The target was the antitoxin Xre/MbcA/ParS-like toxin-binding domain-containing protein from Micrococcales.

Target sequence: MTLSIREITRRLNAGLGPTLVAGLAGAKDARISREWSKHDGPVPGPAEAKQLAFAYEQWRRVVEVEGEQVARLWFTGGNPWLGDYAPVTAIREDRFKQVNAAAQALIDDANHR

Starting minibinder sequence: MSPYEKVRKSLRKFRDYIRSEYKRGNFDDETLEWAKDVIIEQINAFPLSPEEKEELLKELLSE

Folding the sequences together gives this model.
């Protein structure tokens, strides 16, 4: 079943917080990420929708193996796979391949514990 | 490592990265303000005592 971008945003806001989620897509104000989640709110543009969908995929992957608290730390934590950048800022800069690799490394580490 | 120390370490690295990029001119004032708001949001999301939250806010947002 395919989730709408509004439902993806709503889930991200609940898990990561609307301020962080707004920043994933380059926005300055947490209100925009709340508005994107509303049935009758504005629709994110194509670039923002891609950032949100990608972030949600990574959120789900990390939560699955580590839980929500670790996933929140992961999104803001400096990451050696990203040259010590946080995943949130890397996604904001459209560095999707690098973030995907960082998430896979965490998953691989969790699976070998 | 305690939940407090994990949150502190992670958010301090985030703050320092944003501040460094801001001083280099790579991030604008609005990005700096966003990062401060993220730090507040994240501190409040974790199961920390009120004293732990106050301590982190003071440490991470002071200059």
């Amino acid at each position: 079943m395919t989730l709408s971008i509004r439902e993806i945003t709503r889930r991200l806001n609940a898990g990561l917080g609307p301020t962080l989620v707004a920043g994933l897509a380059g926005a300055k104000d947490a209100r925009i990420s709340r508005e994107w989640s509303k049935h009758d709110g504005p629709v994110p543009g194509p670039a923002e929708a891609k950032q949100l969908a990608f972030a949600y995929e990574q959120w789900r992957r990390v939560v699955e193996v580590e839980g929500e608290q670790v996933a929140r730390l992961w999104f803001t934590g400096g990451n050696p796979w990203l040259g010590d950048y946080a995943p949130v800022t890397a996604i904001r800069e459209d560095r999707f391949k690098q973030v995907n690799a960082a998430a896979q490394a965490l998953i691989d580490d969790a699976n070998h514990r | 490592m305690s939940p407090y120390e994990k949150v502190r370490k992670s958010l301090r690295k985030f703050r320092d990265y944003i501040r460094s990029e801001y001083k280099r001119g790579n991030f604008d004032d609005e990005t700096l303000e966003w990062a401060k708001d993220v730090i507040i949001e994240q501190i409040n999301a974790f199961p920390l005592s009120p004293e732990e939250k106050e301590e982190l806010l003071k440490e991470l947002l002071s200059e």

All structures and binding effects described here were predicted by computation, and none was measured.

The variant p.Thr31Gln + p.Val38Lys + p.Phe46Tyr was expected to hurt binding greatly compared with the starting design, which served as the template. In that template, binder Thr31 hydrogen-bonded to target Arg92, Val38 lay against target Thr19 and Leu20, and Phe46 rested on target Gln69, Arg72 and Leu73. The variant could not be placed reliably on the target. A charged lysine beside a leucine was a plausible cause, but the three changes were not separated.

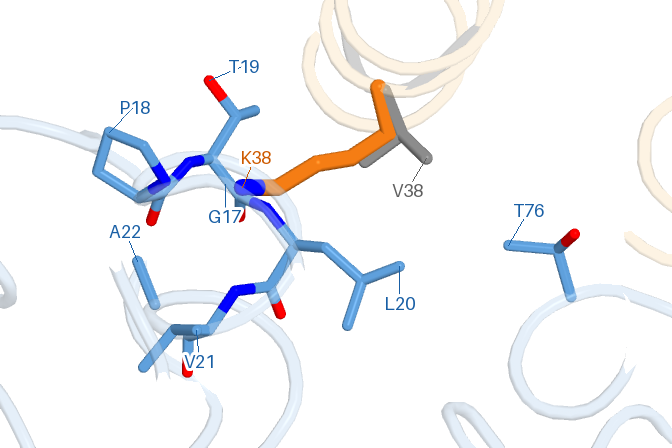
The change p.Val38Lys, overlaid on the template's pose near target Thr19 and Leu20, with the old side chain in gray, the new one in orange and target residues in blue. The close-ups each come from a single predicted structure, whose polar contacts are dashed; the discussion ignores those that don't recur across predictions.

Combining p.Val7Glu + p.Tyr17Phe + p.Asp37Gln was also expected to hurt severely. Binder Val7 and Asp37 had only grazed target Leu73 and Thr19, respectively, while Tyr17, on the binder's first helix, had leaned on target Tyr85 and Thr89. No trustworthy complex emerged, and these modest old contacts did not explain so large a loss.

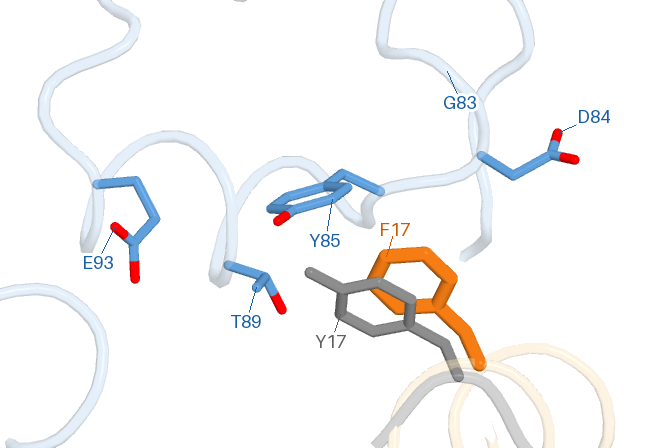
The change p.Tyr17Phe beside target Asp84, Tyr85 and Thr89.

With p.Glu30Asn + p.Glu41Asp + p.Phe46Leu, binding was expected to be badly hurt. Binder Glu30 had formed a salt bridge with target Lys28. Glu41, on the binder's second helix, had hydrogen-bonded to the backbone of target Thr19 and Leu20 and to the Thr19 side chain. Aspartate carries the same charge but is one carbon shorter, so it may have fallen short of these partners. With no dependable binding mode and two other changes present, that remained an inference.

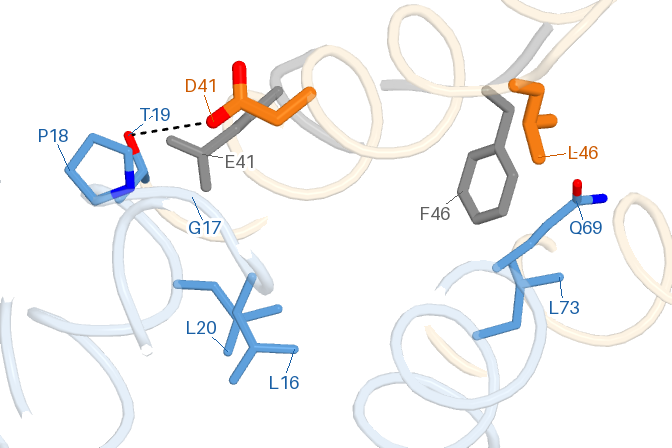
The changes p.Glu41Asp and p.Phe46Leu, with target Thr19, Leu20, Gln69 and Leu73.

The variant p.Glu30Ala + p.Ile43Val + p.Ala45Gly was expected to make little difference, and the template was kept. Binder Ala30 gave up the salt bridge to target Lys28, position 43 had no lasting target contact in either form, and Gly45 only brushed target Arg72, against which the alanine had sat. Binder Gln42 gained a hydrogen bond to that arginine. The salt bridge therefore looked dispensable, although the new bond may have offset its loss.

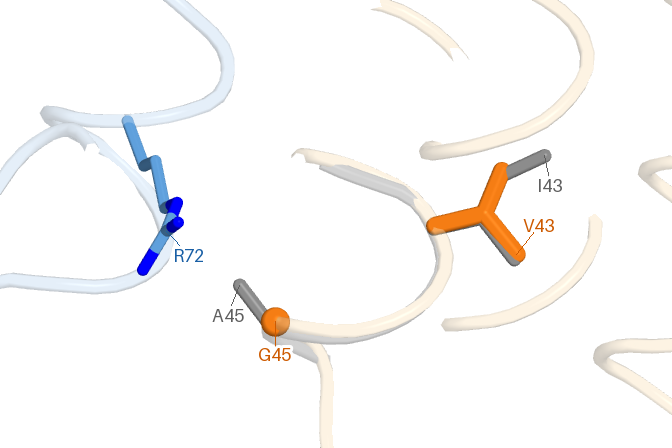
The changes p.Ala45Gly and p.Ile43Val, shown with target Arg72.

The pair p.Trp34Tyr + p.Phe46Gln was expected to hurt a great deal. Binder Trp34 had hydrogen-bonded to the backbone of target Thr19 while covering target Thr19, Gly23 and Val88. A smaller tyrosine would probably struggle to do both jobs. However, the binder also lost its ring at position 46, and the modelled complex was too uncertain to divide the blame.

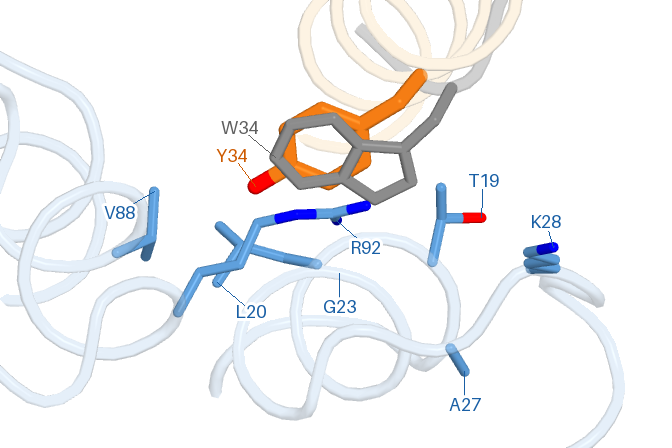
The change p.Trp34Tyr among target Thr19, Gly23 and Val88.

On its own, p.Ser10Arg was expected to hurt. The binder's small serine had sat lightly against target Leu73, Thr76 and Gly77, whereas the arginine settled on Leu73 alone. Fuller contact with one residue thus brought no benefit, perhaps because a long, charged side chain fitted poorly against this uncharged patch.

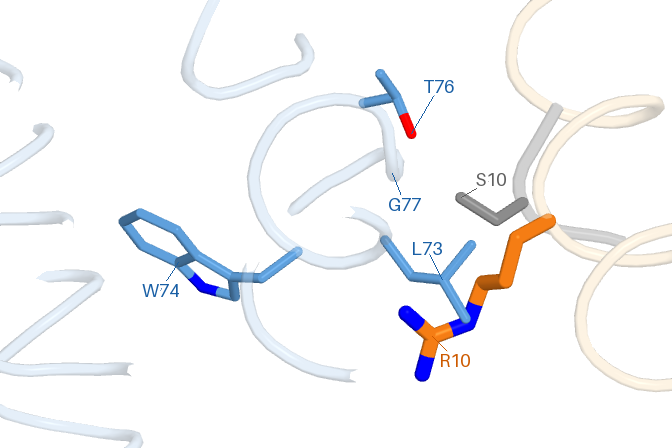
The change p.Ser10Arg near target Leu73, Thr76 and Gly77.

The single change p.Phe46Val was likewise expected to hurt. From the loop after the binder's second helix, phenylalanine had reached target Gln69, Arg72 and Leu73, but valine held no stable contact with any of them. Hydrophobic character alone seemed insufficient here without the reach of a ring.

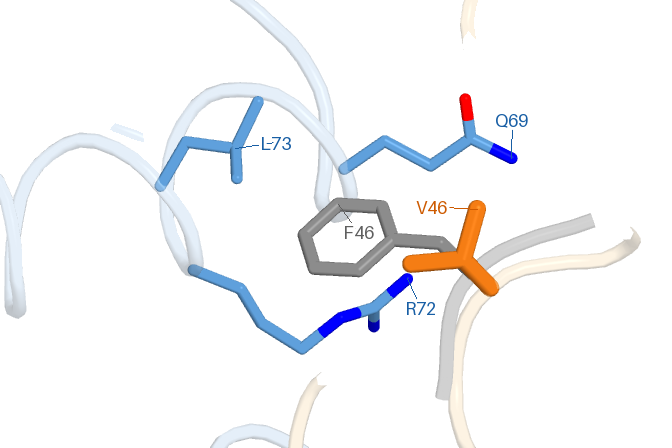
The change p.Phe46Val opposite target Gln69, Arg72 and Leu73.

At the same position, p.Phe46His was expected to leave binding about unchanged. Histidine kept the contacts with target Gln69, Arg72 and Leu73, although binder Ala45 no longer rested on that arginine. Set beside the valine result, this suggested that a flat ring mattered more than strong hydrophobicity. The template retained phenylalanine.

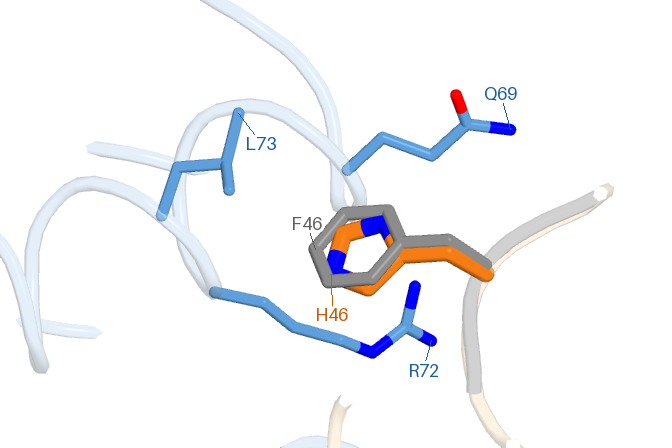
The change p.Phe46His with target Gln69, Arg72 and Leu73.

Together, p.Glu30Asn + p.Val38Leu + p.Phe46Ser were expected to hurt. Binder Leu38 kept the valine's contacts with target Thr19 and Leu20 and added target Thr76. Against that, binder Asn30 could not keep the salt bridge to target Lys28, and Ser46 retained only a glancing contact with target Gln69. Losing the ring was the likeliest cost, given the valine result at position 46, and the leucine's own effect stayed unknown.

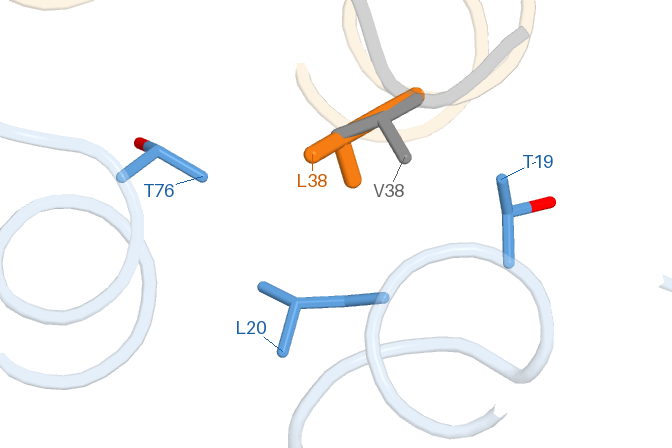
The change p.Val38Leu beside target Thr19, Leu20 and Thr76.

The single change p.Tyr17Glu was expected to help, and this variant became the template. The binder's tyrosine had lain against target Tyr85 and Thr89. Glutamate kept the Tyr85 contact and added a hydrogen bond to the backbone of target Ala86. Along the same helix, binder Lys13 now met target Gly78, and binder Glu21 both touched and hydrogen-bonded to target Tyr85. A carboxylate is a good acceptor for a backbone NH, and this one may have seated the whole first helix more favorably.

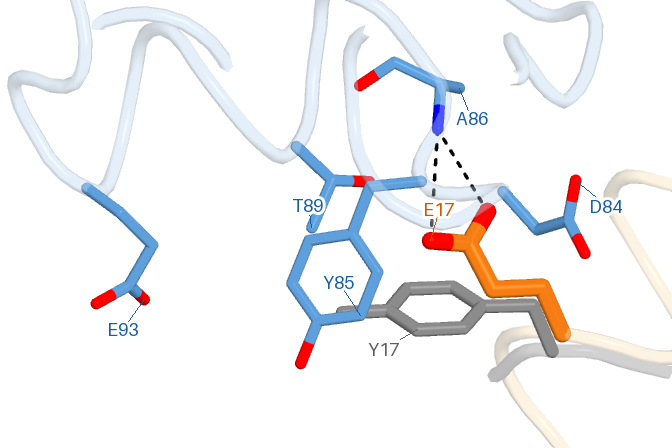
The change p.Tyr17Glu near target Tyr85, Ala86 and Thr89.

Made on this template, p.Trp34Leu + p.Phe46Met + p.Pro47His was expected to hurt severely. Leucine could not supply the ring NH with which binder Trp34 presumably bonded to the backbone of target Thr19, and it offered less surface to target Gly23, Lys28 and Val88. The binder also lost its ring at position 46 and the proline that had rested on target Gln69. No credible pose remained to show which loss mattered most.

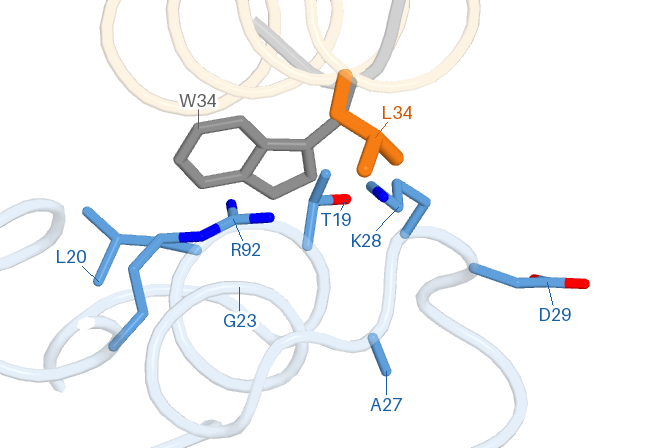
The change p.Trp34Leu, overlaid on the template's pose near target Thr19, Gly23 and Lys28.

Taken alone, p.Phe46Gln was expected to hurt. Glutamine only skimmed target Arg72 and Leu73, where phenylalanine had made full contact, and binder Gln42 lost both its hydrogen bond and its packing with target Arg72. A flexible polar chain apparently could not replace the ring, which may also have held the arginine in place for Gln42.

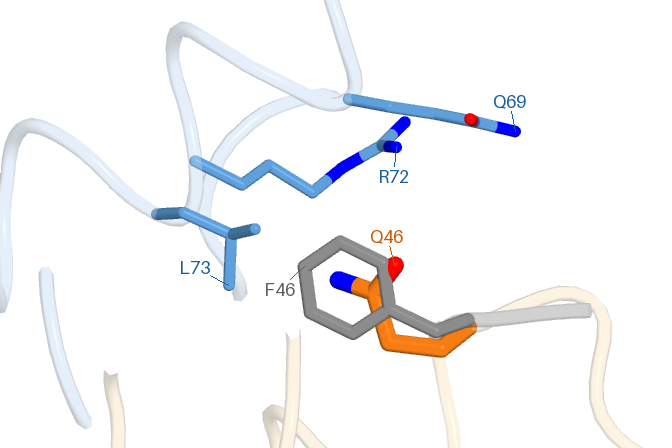
The change p.Phe46Gln facing target Gln69, Arg72 and Leu73.

The variant p.Ile18His + p.Phe46Tyr + p.Glu63Asp was expected to help, and all three changes entered the template. Binder Tyr46 stayed on target Arg72 and Leu73, gave up target Gln69 and gained a hydrogen bond to the Leu73 backbone. Binder His18 only brushed target Thr89 and Arg92, and position 63 made no persistent contact before or after. Elsewhere, binder Trp34 shifted its packing from target Thr19 to Leu20, while target Arg72 lost its hydrogen bond to binder Gln42 and its contact with binder Ala45. The tyrosine hydroxyl was the most visible explanation for the gain, but no variant isolated it. Tyr46 had also appeared in the first variant, whose loss probably came from its other changes.

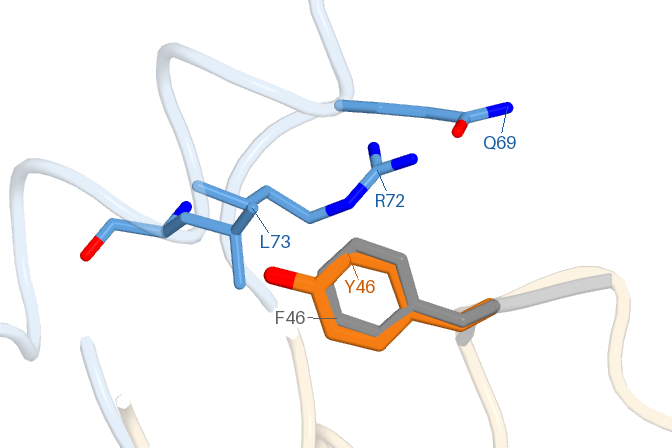
The change p.Phe46Tyr alongside target Gln69, Arg72 and Leu73.

Reversing a charge with p.Glu41Arg was expected to hurt greatly. The binder's glutamate had nestled against target Gly17 and Thr19, hydrogen-bonding to the Thr19 side chain and to the backbone of Thr19 and Leu20. Arginine is larger and donates hydrogen bonds where this site appeared to need an acceptor. This one change left the binder without a reliable placement, which pointed to Glu41 as an anchor.

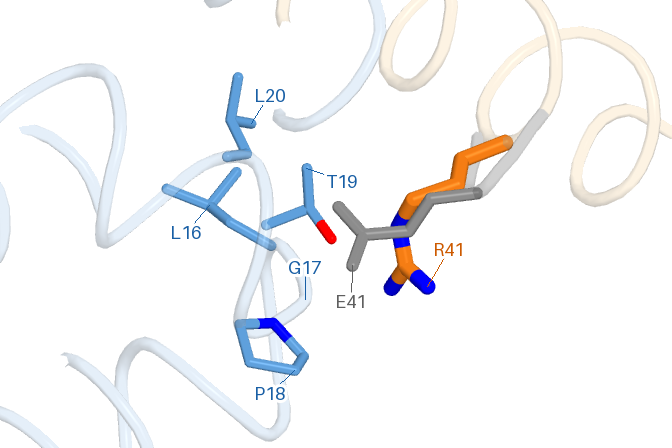
The change p.Glu41Arg at the target segment from Leu16 to Leu20.

The change p.Phe14His was expected to hurt heavily as well. Binder Phe14 had rested on target Thr76, and with histidine no convincing complex formed. That contact alone hardly explained the size of the effect. Possibly the site needed a fully nonpolar ring, either at the interface or to support the binder's own fold, unlike position 46, where histidine had been tolerated.

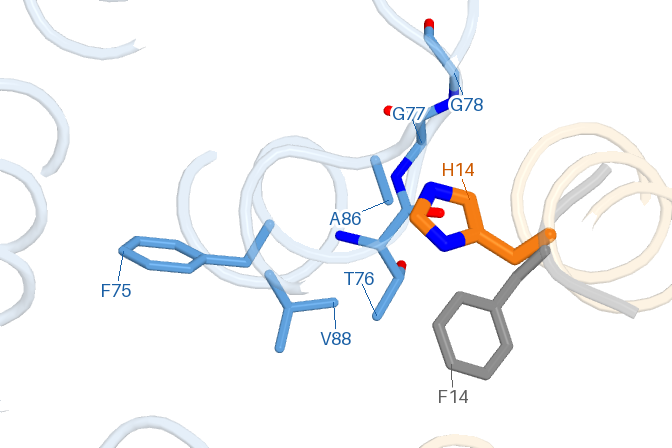
The change p.Phe14His, overlaid on the template's pose near target Thr76, Ala86 and Val88.

For p.Lys13Tyr + p.Glu17Tyr + p.Thr31Gln, the expectation was that binding would be badly hurt. Binder Tyr13 still met target Gly78 but lacked the lysine's salt bridge to target Asp84. Binder Tyr17 still met target Tyr85 but lacked the glutamate's hydrogen bonds to target Ala86 and Thr89, and position 31 remained marginal. Binder Ser10 also lost its bond to the backbone of target Leu73, and binder Glu21 let go of target Tyr85. The first helix's polar network seemed to unravel, consistent with the earlier benefit of Glu17.

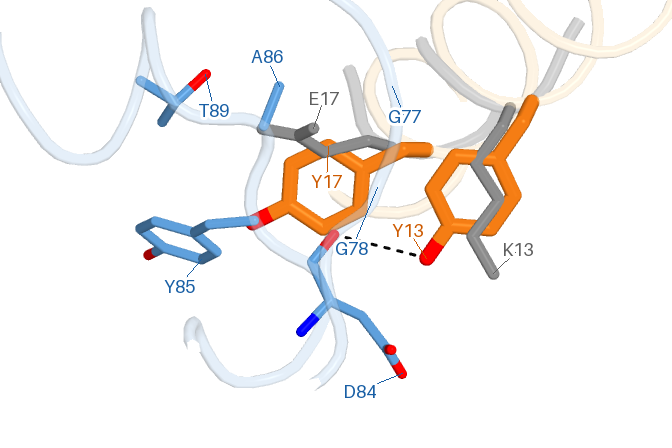
The changes p.Lys13Tyr and p.Glu17Tyr, with target Gly78, Asp84, Tyr85, Ala86 and Thr89.

The variant p.Glu17Lys + p.Val38Phe + p.Glu41Asp was expected to hurt severely. It reversed the charge that faced target Ala86 and Thr89, put a bulky ring where valine had fitted against target Thr19 and Leu20, and shortened the acid bonded to their backbone. Any of these could have been responsible, as the binder's position was left unresolved. Both variants carrying Asp41 fared this way, though neither tested it alone.

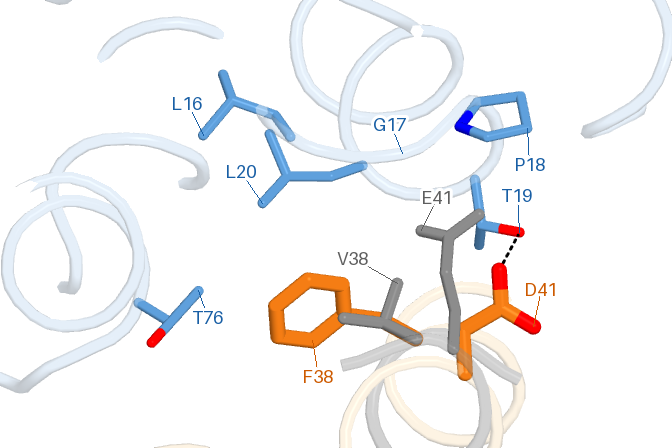
The changes p.Glu41Asp and p.Val38Phe near target Gly17, Thr19, Leu20 and Thr76.

The pair p.Pro3Leu + p.Glu30Gly was expected to help and was taken into the template. Binder Pro3 had made no lasting target contact, whereas leucine reached target Gln69, which binder Pro47 released. Position 30 only grazed target Lys28 before and after. The binder's first helix gained further contacts: Lys6 met target Leu73, Ser10 hydrogen-bonded to the backbone of target Gly77, and Leu11 met target Thr76. Their location suggested that Leu3 drew this helix closer, although the two changes were not tested apart.

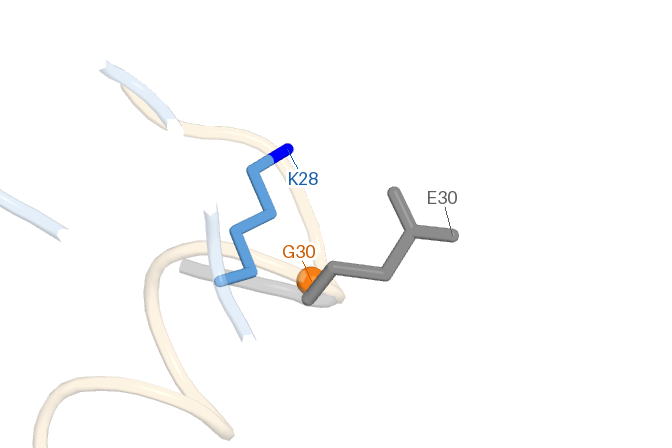
The change p.Glu30Gly beside target Lys28.

That variant was the best design overall and was predicted to bind far better than the starting design. It carried p.Pro3Leu + p.Tyr17Glu + p.Ile18His + p.Glu30Gly + p.Phe46Tyr + p.Glu63Asp, and its interface was modelled with confidence.

Final sequence: MSLYEKVRKSLRKFRDEHRSEYKRGNFDDGTLEWAKDVIIEQINAYPLSPEEKEELLKELLSD

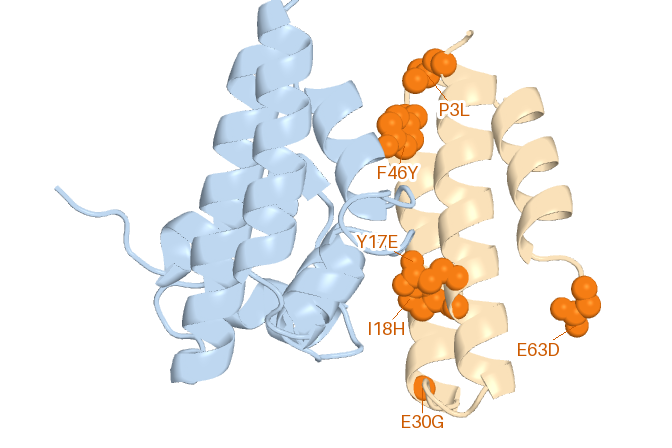
The whole final complex, with the target in pale blue, the binder in pale orange and the side chains that differ from the start as orange spheres.

On the binder's second helix, the predictions favored a glutamate at position 41 to accept hydrogen bonds from the backbone of target Thr19 and Leu20. Beside it, the best design kept Trp34 as a broad ring bonded to target Thr19, a compact Val38 against target Thr19 and Leu20, and Gln42 bonded to target Leu16 and Arg72, though none of these three was changed alone. At binder position 46, the predictions favored an aromatic ring over target Arg72 and Leu73. Phenylalanine and histidine were comparable, and tyrosine added a backbone hydrogen bond.

On the binder's first helix, they favored a small serine at position 10, a nonpolar phenylalanine at 14 against target Thr76, and a glutamate at 17 bonded to target Ala86 and Thr89. Supporting contacts came from binder Lys13 with target Asp84, Glu21 with target Tyr85, and Leu3 with target Gln69, while binder position 30 appeared tolerant. The clearest things to avoid in the binder were arginine at 41 or 10, histidine at 14, and ringless side chains such as valine or glutamine at 46. Shrinking Trp34, shortening Glu41 and placing lysine or phenylalanine at 38 also looked unfavorable, but only on the evidence of combined changes.